# Designing a minibinder for a bacterial DUF7673 protein

The target was a bacterial DUF7673 domain-containing protein, or possibly one domain of it: MQENERIALERLLDHADGLSGQSCYVADFLLAWWNAEECGGFDLTKLWALDTAIAADVVTVTGLISRVHQYPDTLGYGPRFNQLIRAWRAPAIA

The starting design was a helical minibinder of 85 residues: GEPEKAERRQRRAEWLVRQFQEAVEAADADPSIGGNPEIREKRAEAERRIAEFRSFTGPGFEANDVLRHLHNAVFQFKHAVDAAQ

Here is the predicted structure of the unmutated complex.
């Protein structure tokens, strides 16, 4: 994983922890990588609702995903993604 | 619903087993690759995850966790074999 990819991913994770209206779209993107089947996919037109810097980070992380063929837990982010599920999906699934 | 999701998970696991088998064939064709201790450990981990998936009977998020672990193990092995070629 390149340094710029790590920085972009960590910025997205921080954004998804937030309370902004864009946080749910960032969470949708990240969780589609983790578990699209249970968490849902990512509607690409949601990029139009993101600030330019956030959308650029989504593009950077998409490049990471396409190159590594790995889920985020092998990259060291398993606990952060489990927190996202609890924040954004677990109550709706029960 | 869950029956359709379980079917998709099974198809994905079958595809992963094929990816694994192809990598095993490549490793077996070159003893310097197949005999490498790190590659042997990654192969063993993938074998454990295949067995875990085959024995797992739960649904939902836990089933997807098991499938994700299998995917990771198969591709870690496959990438190590590819890099050694």
């Amino acid at each position: 994983m390149q340094e710029n990819e790590r920085i972009a991913l960590e910025r997205l994770l921080d954004h998804a922890d937030g309370l902004s209206g864009q946080s749910c779209y960032v969470a949708d993107f990240l969780l589609a990588w983790w578990n699209a089947e249970e968490c849902g996919g990512f509607d690409l037109t949601k990029l139009w609702a993101l600030d330019t810097a956030i959308a650029a980070d989504v593009v950077t992380v998409t490049g990471l995903i396409s190159r590594v063929h790995q889920y985020p837990d092998t990259l060291g982010y398993g606990p952060r993604f489990n927190q996202l599920i609890r924040a954004w999906r677990a109550p709706a699934i029960a | 619903g869950e029956p359709e999701k379980a079917e998709r998970r099974q198809r994905r696991a079958e595809w992963l087993v094929r990816q694994f088998q192809e990598a095993v064939e490549a490793a077996d064709a070159d003893p310097s690759i197949g005999g490498n201790p790190e590659i042997r450990e990654k192969r063993a981990e993938a074998e454990r995850r295949i067995a875990e998936f085959r024995s797992f009977t739960g649904p939902g998020f836990e089933a997807n966790d098991v499938l994700r672990h299998l995917h990771n193990a198969v591709f870690q092995f496959k990438h190590a074999v590819d890099a050694a070629q």

Every structure and binding outcome here was computed, not measured.

The site combined the target's acidic E37, E38 and D73 with the rings of W34, H69 and Y71. From the binder's first helix, K5 and R8 formed salt bridges with target E38 and E37, respectively. Its fourth helix laid F61, N64, R68, H71, N72 and F75 across the site.

1. With R68V, F75Y and H79V in the binder, predicted affinity was far lower. R68 had rested against target W34 and Y71 and formed a salt bridge with D73, which a short, neutral valine cannot do. F75 had leaned on target H69, while H79 only grazed the surface. The mutant had no reliable binding pose, and the starting design stayed the running best.

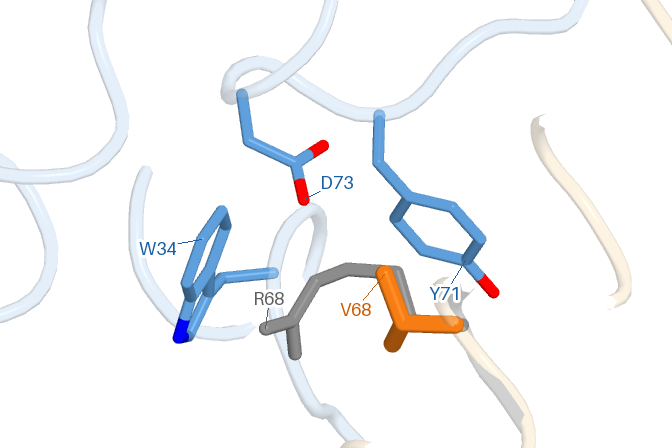
R68V overlaid on the earlier pose near target W34, Y71 and D73, with the old side chain gray, the new one orange and target residues blue. Here and below, any dashes link polar atoms that lie close in one sampled model; some don't hold up in repeat predictions, and the text doesn't count them.

2. The N64G mutant's modelled grip was tighter than before. The asparagine had sat against target N35, which glycine hardly reached, and binder R8 now nestled against target E37 as well as pairing with its charge. Removing the side chain may have let the binder settle differently. This mutant became the running best.

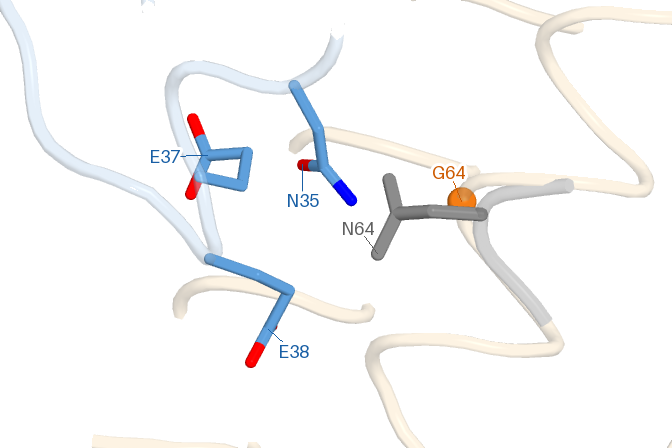
N64G beside target N35, E37 and E38.

3. K5R, S55G and G64M went onto the binder, and computed affinity decreased relative to the running best. K5 had paired with target E38 and hydrogen-bonded to the backbone of E37. Arginine keeps that charge but changes its shape, glycine could loosen the third helix, and methionine adds bulk near target N35. With no dependable pose, the cause stayed unclear.

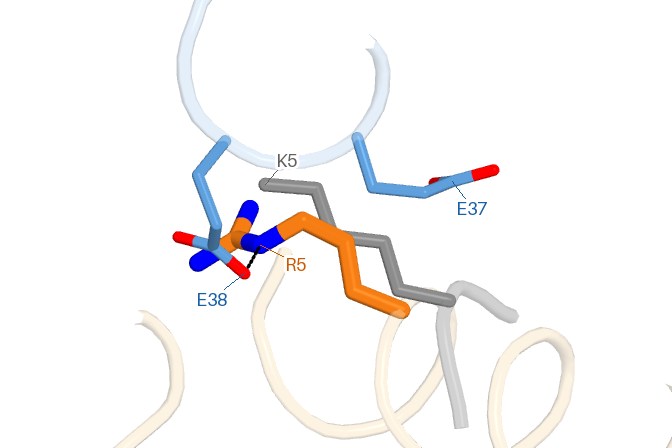
K5R beside target E37 and E38.

4. There was reason to expect that K5R, N72S and Q76A made binding much weaker. Binder N72 had hydrogen-bonded to target D73 and the backbone of Y71, whereas Q76 only brushed target Q70 and T74. Serine may be too short to keep those bonds, though the mutant could not be placed reliably and K5R may also have contributed.

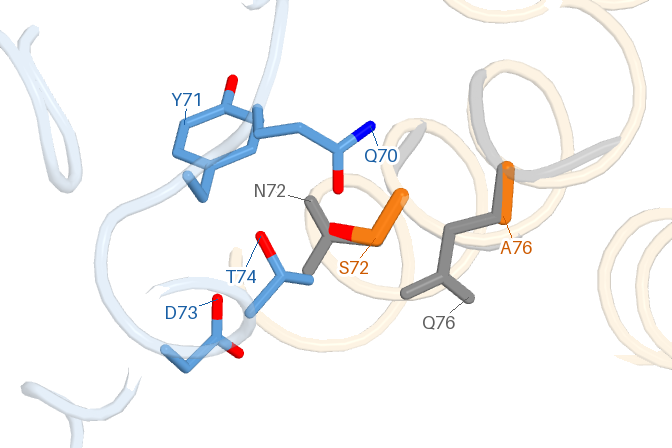
N72S and Q76A overlaid on the earlier pose, with target Q70, Y71, D73 and T74.

5. Once K5E, R68Y and Q76M were in the sequence, predicted affinity was far lower. The new contacts were uncertain, but the positive partners of target E38 and D73 were both gone. Glutamate at binder position 5 would also face target E37 and E38, where repulsion seemed likely.

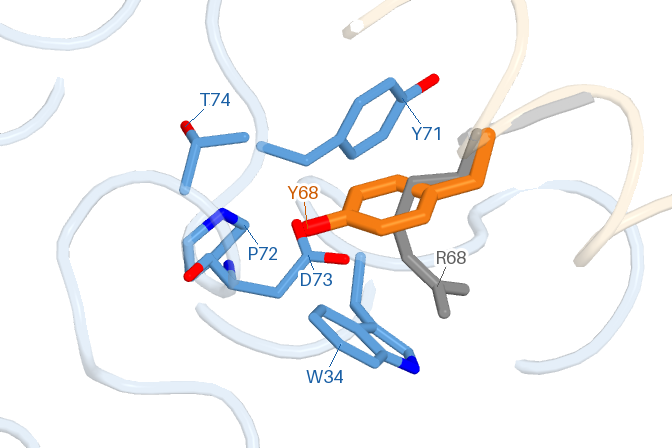
R68Y overlaid on the earlier pose, with target W34, Y71, P72, D73 and T74.

6. The K5R, F61V and H71T mutant's modelled grip was much looser than before. Binder F61 had lain against target E38, C39 and A92, and binder H71 had hydrogen-bonded to the backbone of target H69. Valine and threonine are smaller, and their branching suits helices poorly. Either might have hurt, as might K5R, and no trustworthy pose emerged.

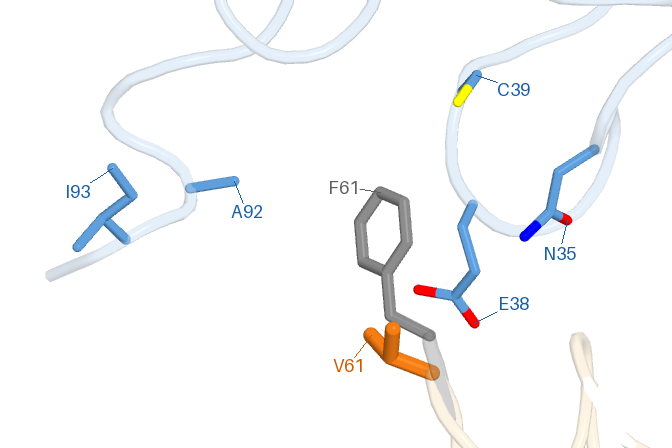
F61V among target N35, E38, C39, A92 and I93.

7. With R8Y, R12I and F75D on the binder, computed affinity fell sharply relative to the running best. The substitutions removed R8's salt bridge to target E37, R12's hydrogen-bonding side chain near target Y71, and the ring that had covered target H69. The mutant found no convincing placement, perhaps because several anchors went at once.

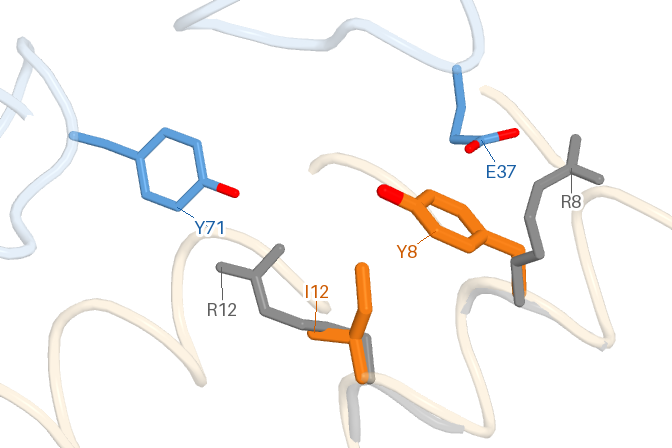
R8Y and R12I overlaid on the earlier pose, with target E37 and Y71.

8. K5L, F61L and R68G were expected to make binding much weaker. Leucine kept binder position 61 hydrophobic, though without a flat ring. The other two substitutions removed the charges that had paired with target E38 and D73, a plausible reason why the model could not settle on a pose.

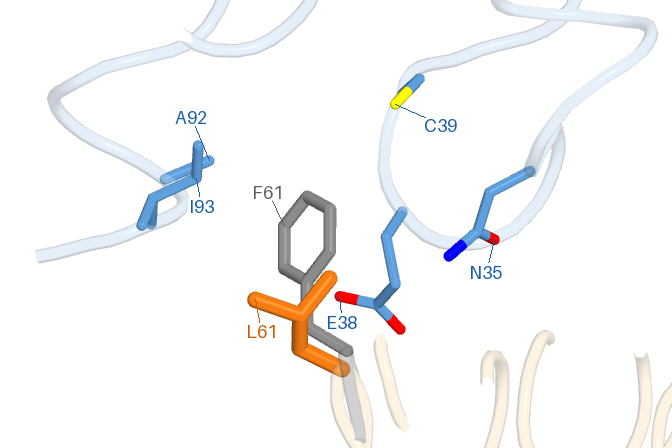
F61L overlaid on the earlier pose, with target N35, E38, C39, A92 and I93.

9. Once R68H alone was in the sequence, predicted affinity was far lower. Arginine had stretched along target W34 and Y71 and offered its charged tip to D73. Histidine is shorter and mostly neutral, so it probably could not do both jobs. This single change was enough to leave the pose unresolved.

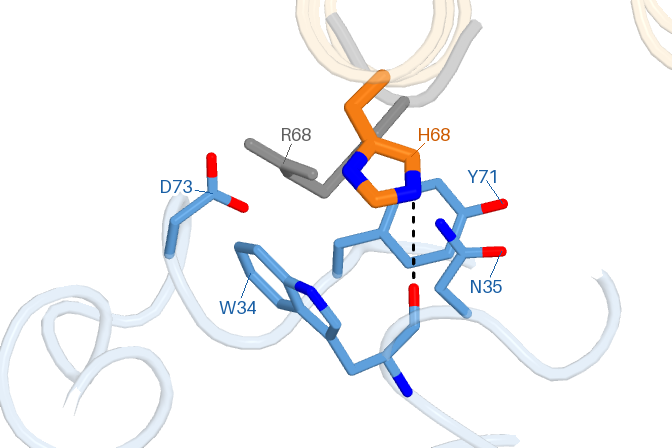
R68H among target W34, N35, Y71 and D73.

10. The K5I, G60N and F61V mutant's computed grip was much looser than before. Isoleucine could not keep the salt bridge to target E38, and valine offered less surface to target C39. Binder G60 had only skimmed target E38, but its loop may have needed glycine's flexibility. The pose was too uncertain to check these ideas.

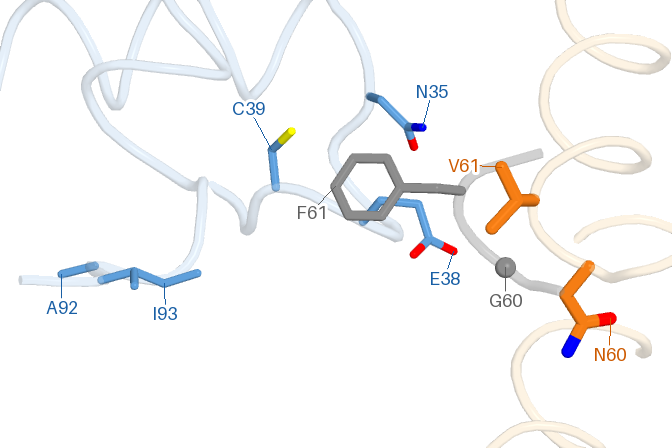
F61V and G60N near target N35, E38, C39, A92 and I93.

11. G64S, R68F and N72Y went onto the binder, and predicted affinity dropped steeply relative to the running best. Serine was a small addition near target N35, but the two rings replaced the residues that had bonded to target D73. No reliable pose remained, suggesting that aromatic bulk was a poor exchange for those polar contacts.

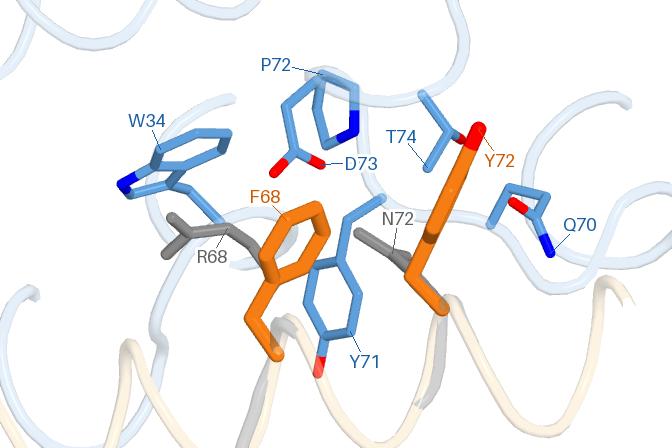
N72Y and R68F overlaid on the earlier pose, with target W34, Q70, Y71, P72, D73 and T74.

12. There was reason to expect that K5R, S55G and F75Y made binding much weaker. The changes facing target E38 and H69 were conservative, and binder S55 had made no steady contact, so the old contacts did not readily explain the loss, and new ones could not be assigned. Every mutant carrying K5R had fared worse, but always alongside other substitutions.

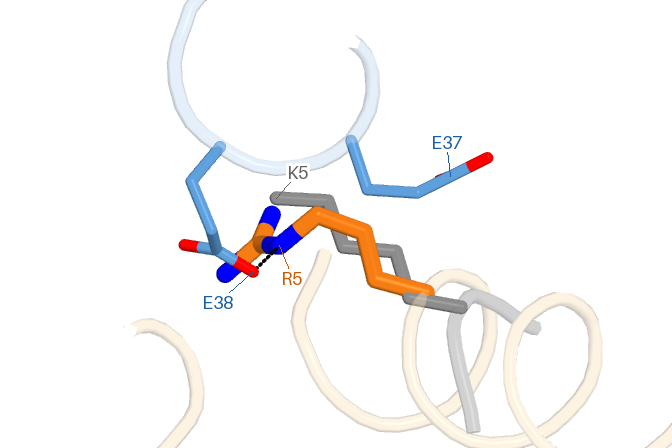
K5R next to target E37 and E38.

13. With R68I alone in the sequence, predicted affinity was lower, and the pose became uncertain. Isoleucine could in principle offer a greasy surface to target W34 and Y71, but no charge to D73. Like histidine, it suggested that this position needed arginine's reach, its charge or both.

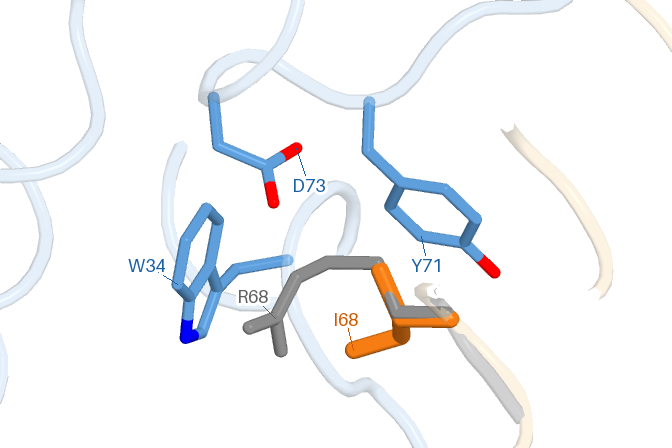
R68I overlaid on the earlier pose, with target W34, Y71 and D73.

14. The R8Y, G60K and H79L mutant's modelled grip was far looser than before. Tyrosine gave up the salt bridge to target E37, lysine replaced a flexible loop glycine, and leucine altered a marginal contact near target H69. Without a credible pose, the blame could not be divided. The N64G design remained the running best.

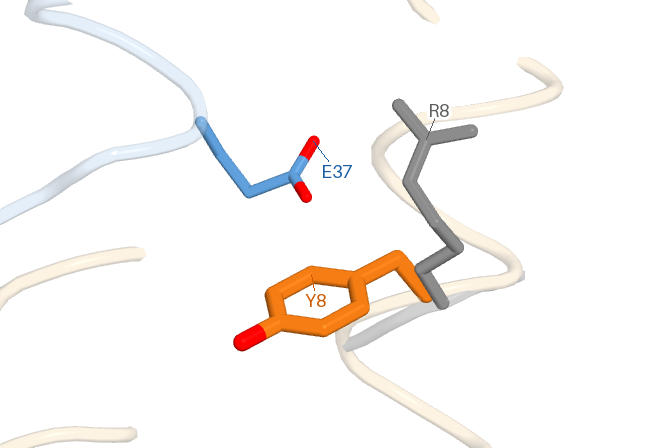
R8Y overlaid on the earlier pose, with target E37.

15. With A51V, S55A and G64E on the binder, computed affinity increased relative to the running best. Glutamate reached target N35 and E37, where glycine had scarcely touched N35. That added contact may have outweighed the nearby like charge, and glutamate also favors a helix more than glycine does. Positions 51 and 55, on the binder's third helix, made no steady target contact before or after, but could have helped the fold. All three substitutions were carried forward.

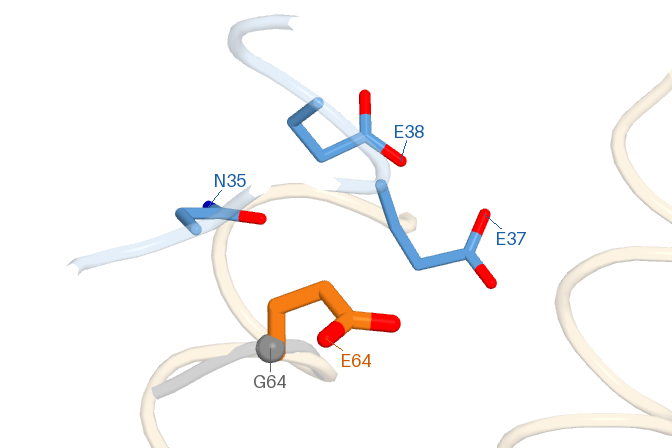
G64E beside target N35, E37 and E38.

16. P59S, H71S and H79D were expected to make binding much stronger. Binder S71 lost histidine's hydrogen bond to the backbone of target H69 but still rested against target Y71. D79 hydrogen-bonded to target H69, which H79 had only grazed, while S59, in a loop, made no steady contact. Binder N72 and Q76 also gained hydrogen bonds to target Q70, the former through the backbone. Perhaps the smaller serine let the helix sit closer, though no substitution was tested alone. All three were kept.

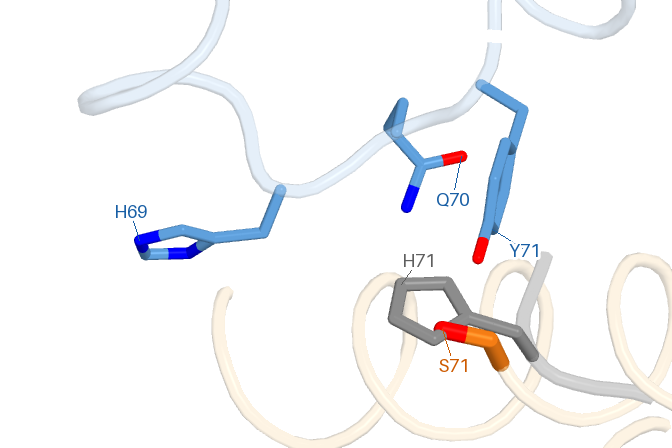
H71S beside target H69, Q70 and Y71.

That last mutant was the best overall, with predicted binding far stronger than at the start. It differed from the starting design by A51V, S55A, P59S, N64E, H71S and H79D: GEPEKAERRQRRAEWLVRQFQEAVEAADADPSIGGNPEIREKRAEAERRIVEFRAFTGSGFEAEDVLRHLSNAVFQFKDAVDAAQ

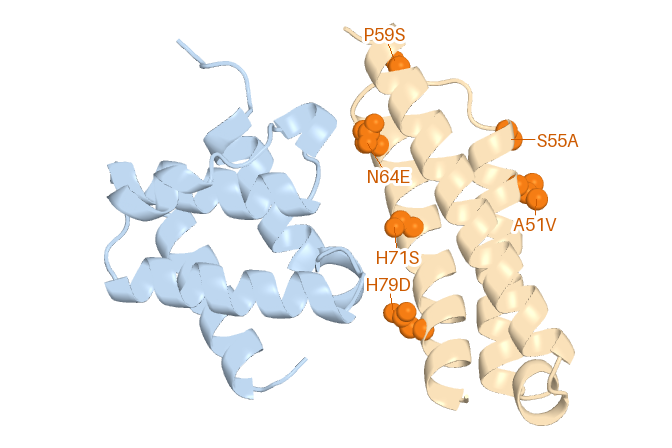
The final complex, with the target pale blue, the binder pale orange and the side chains that differ from the start as orange spheres.

For this target, the predictions most clearly favored arginine at binder position 68, lying along target W34 and Y71 and pairing with D73. The other preferences rested mostly on contacts and combined substitutions. They pointed to lysine at binder position 5 and arginine at 8, facing target E37 and E38, and to phenylalanines at 61 and 75, against target C39 and H69. Asparagine at 72 supplied hydrogen bonds around target Y71 and D73.

The best design added a small serine at binder position 71, with Q76 and D79 as polar partners for target Q70 and H69. Position 64 was more permissive, with both glycine and glutamate appearing in improved designs. The predictions argued against removing the positive charges opposite the target's acids, shrinking binder F61, or trading the polar contacts around target D73 for hydrophobic bulk.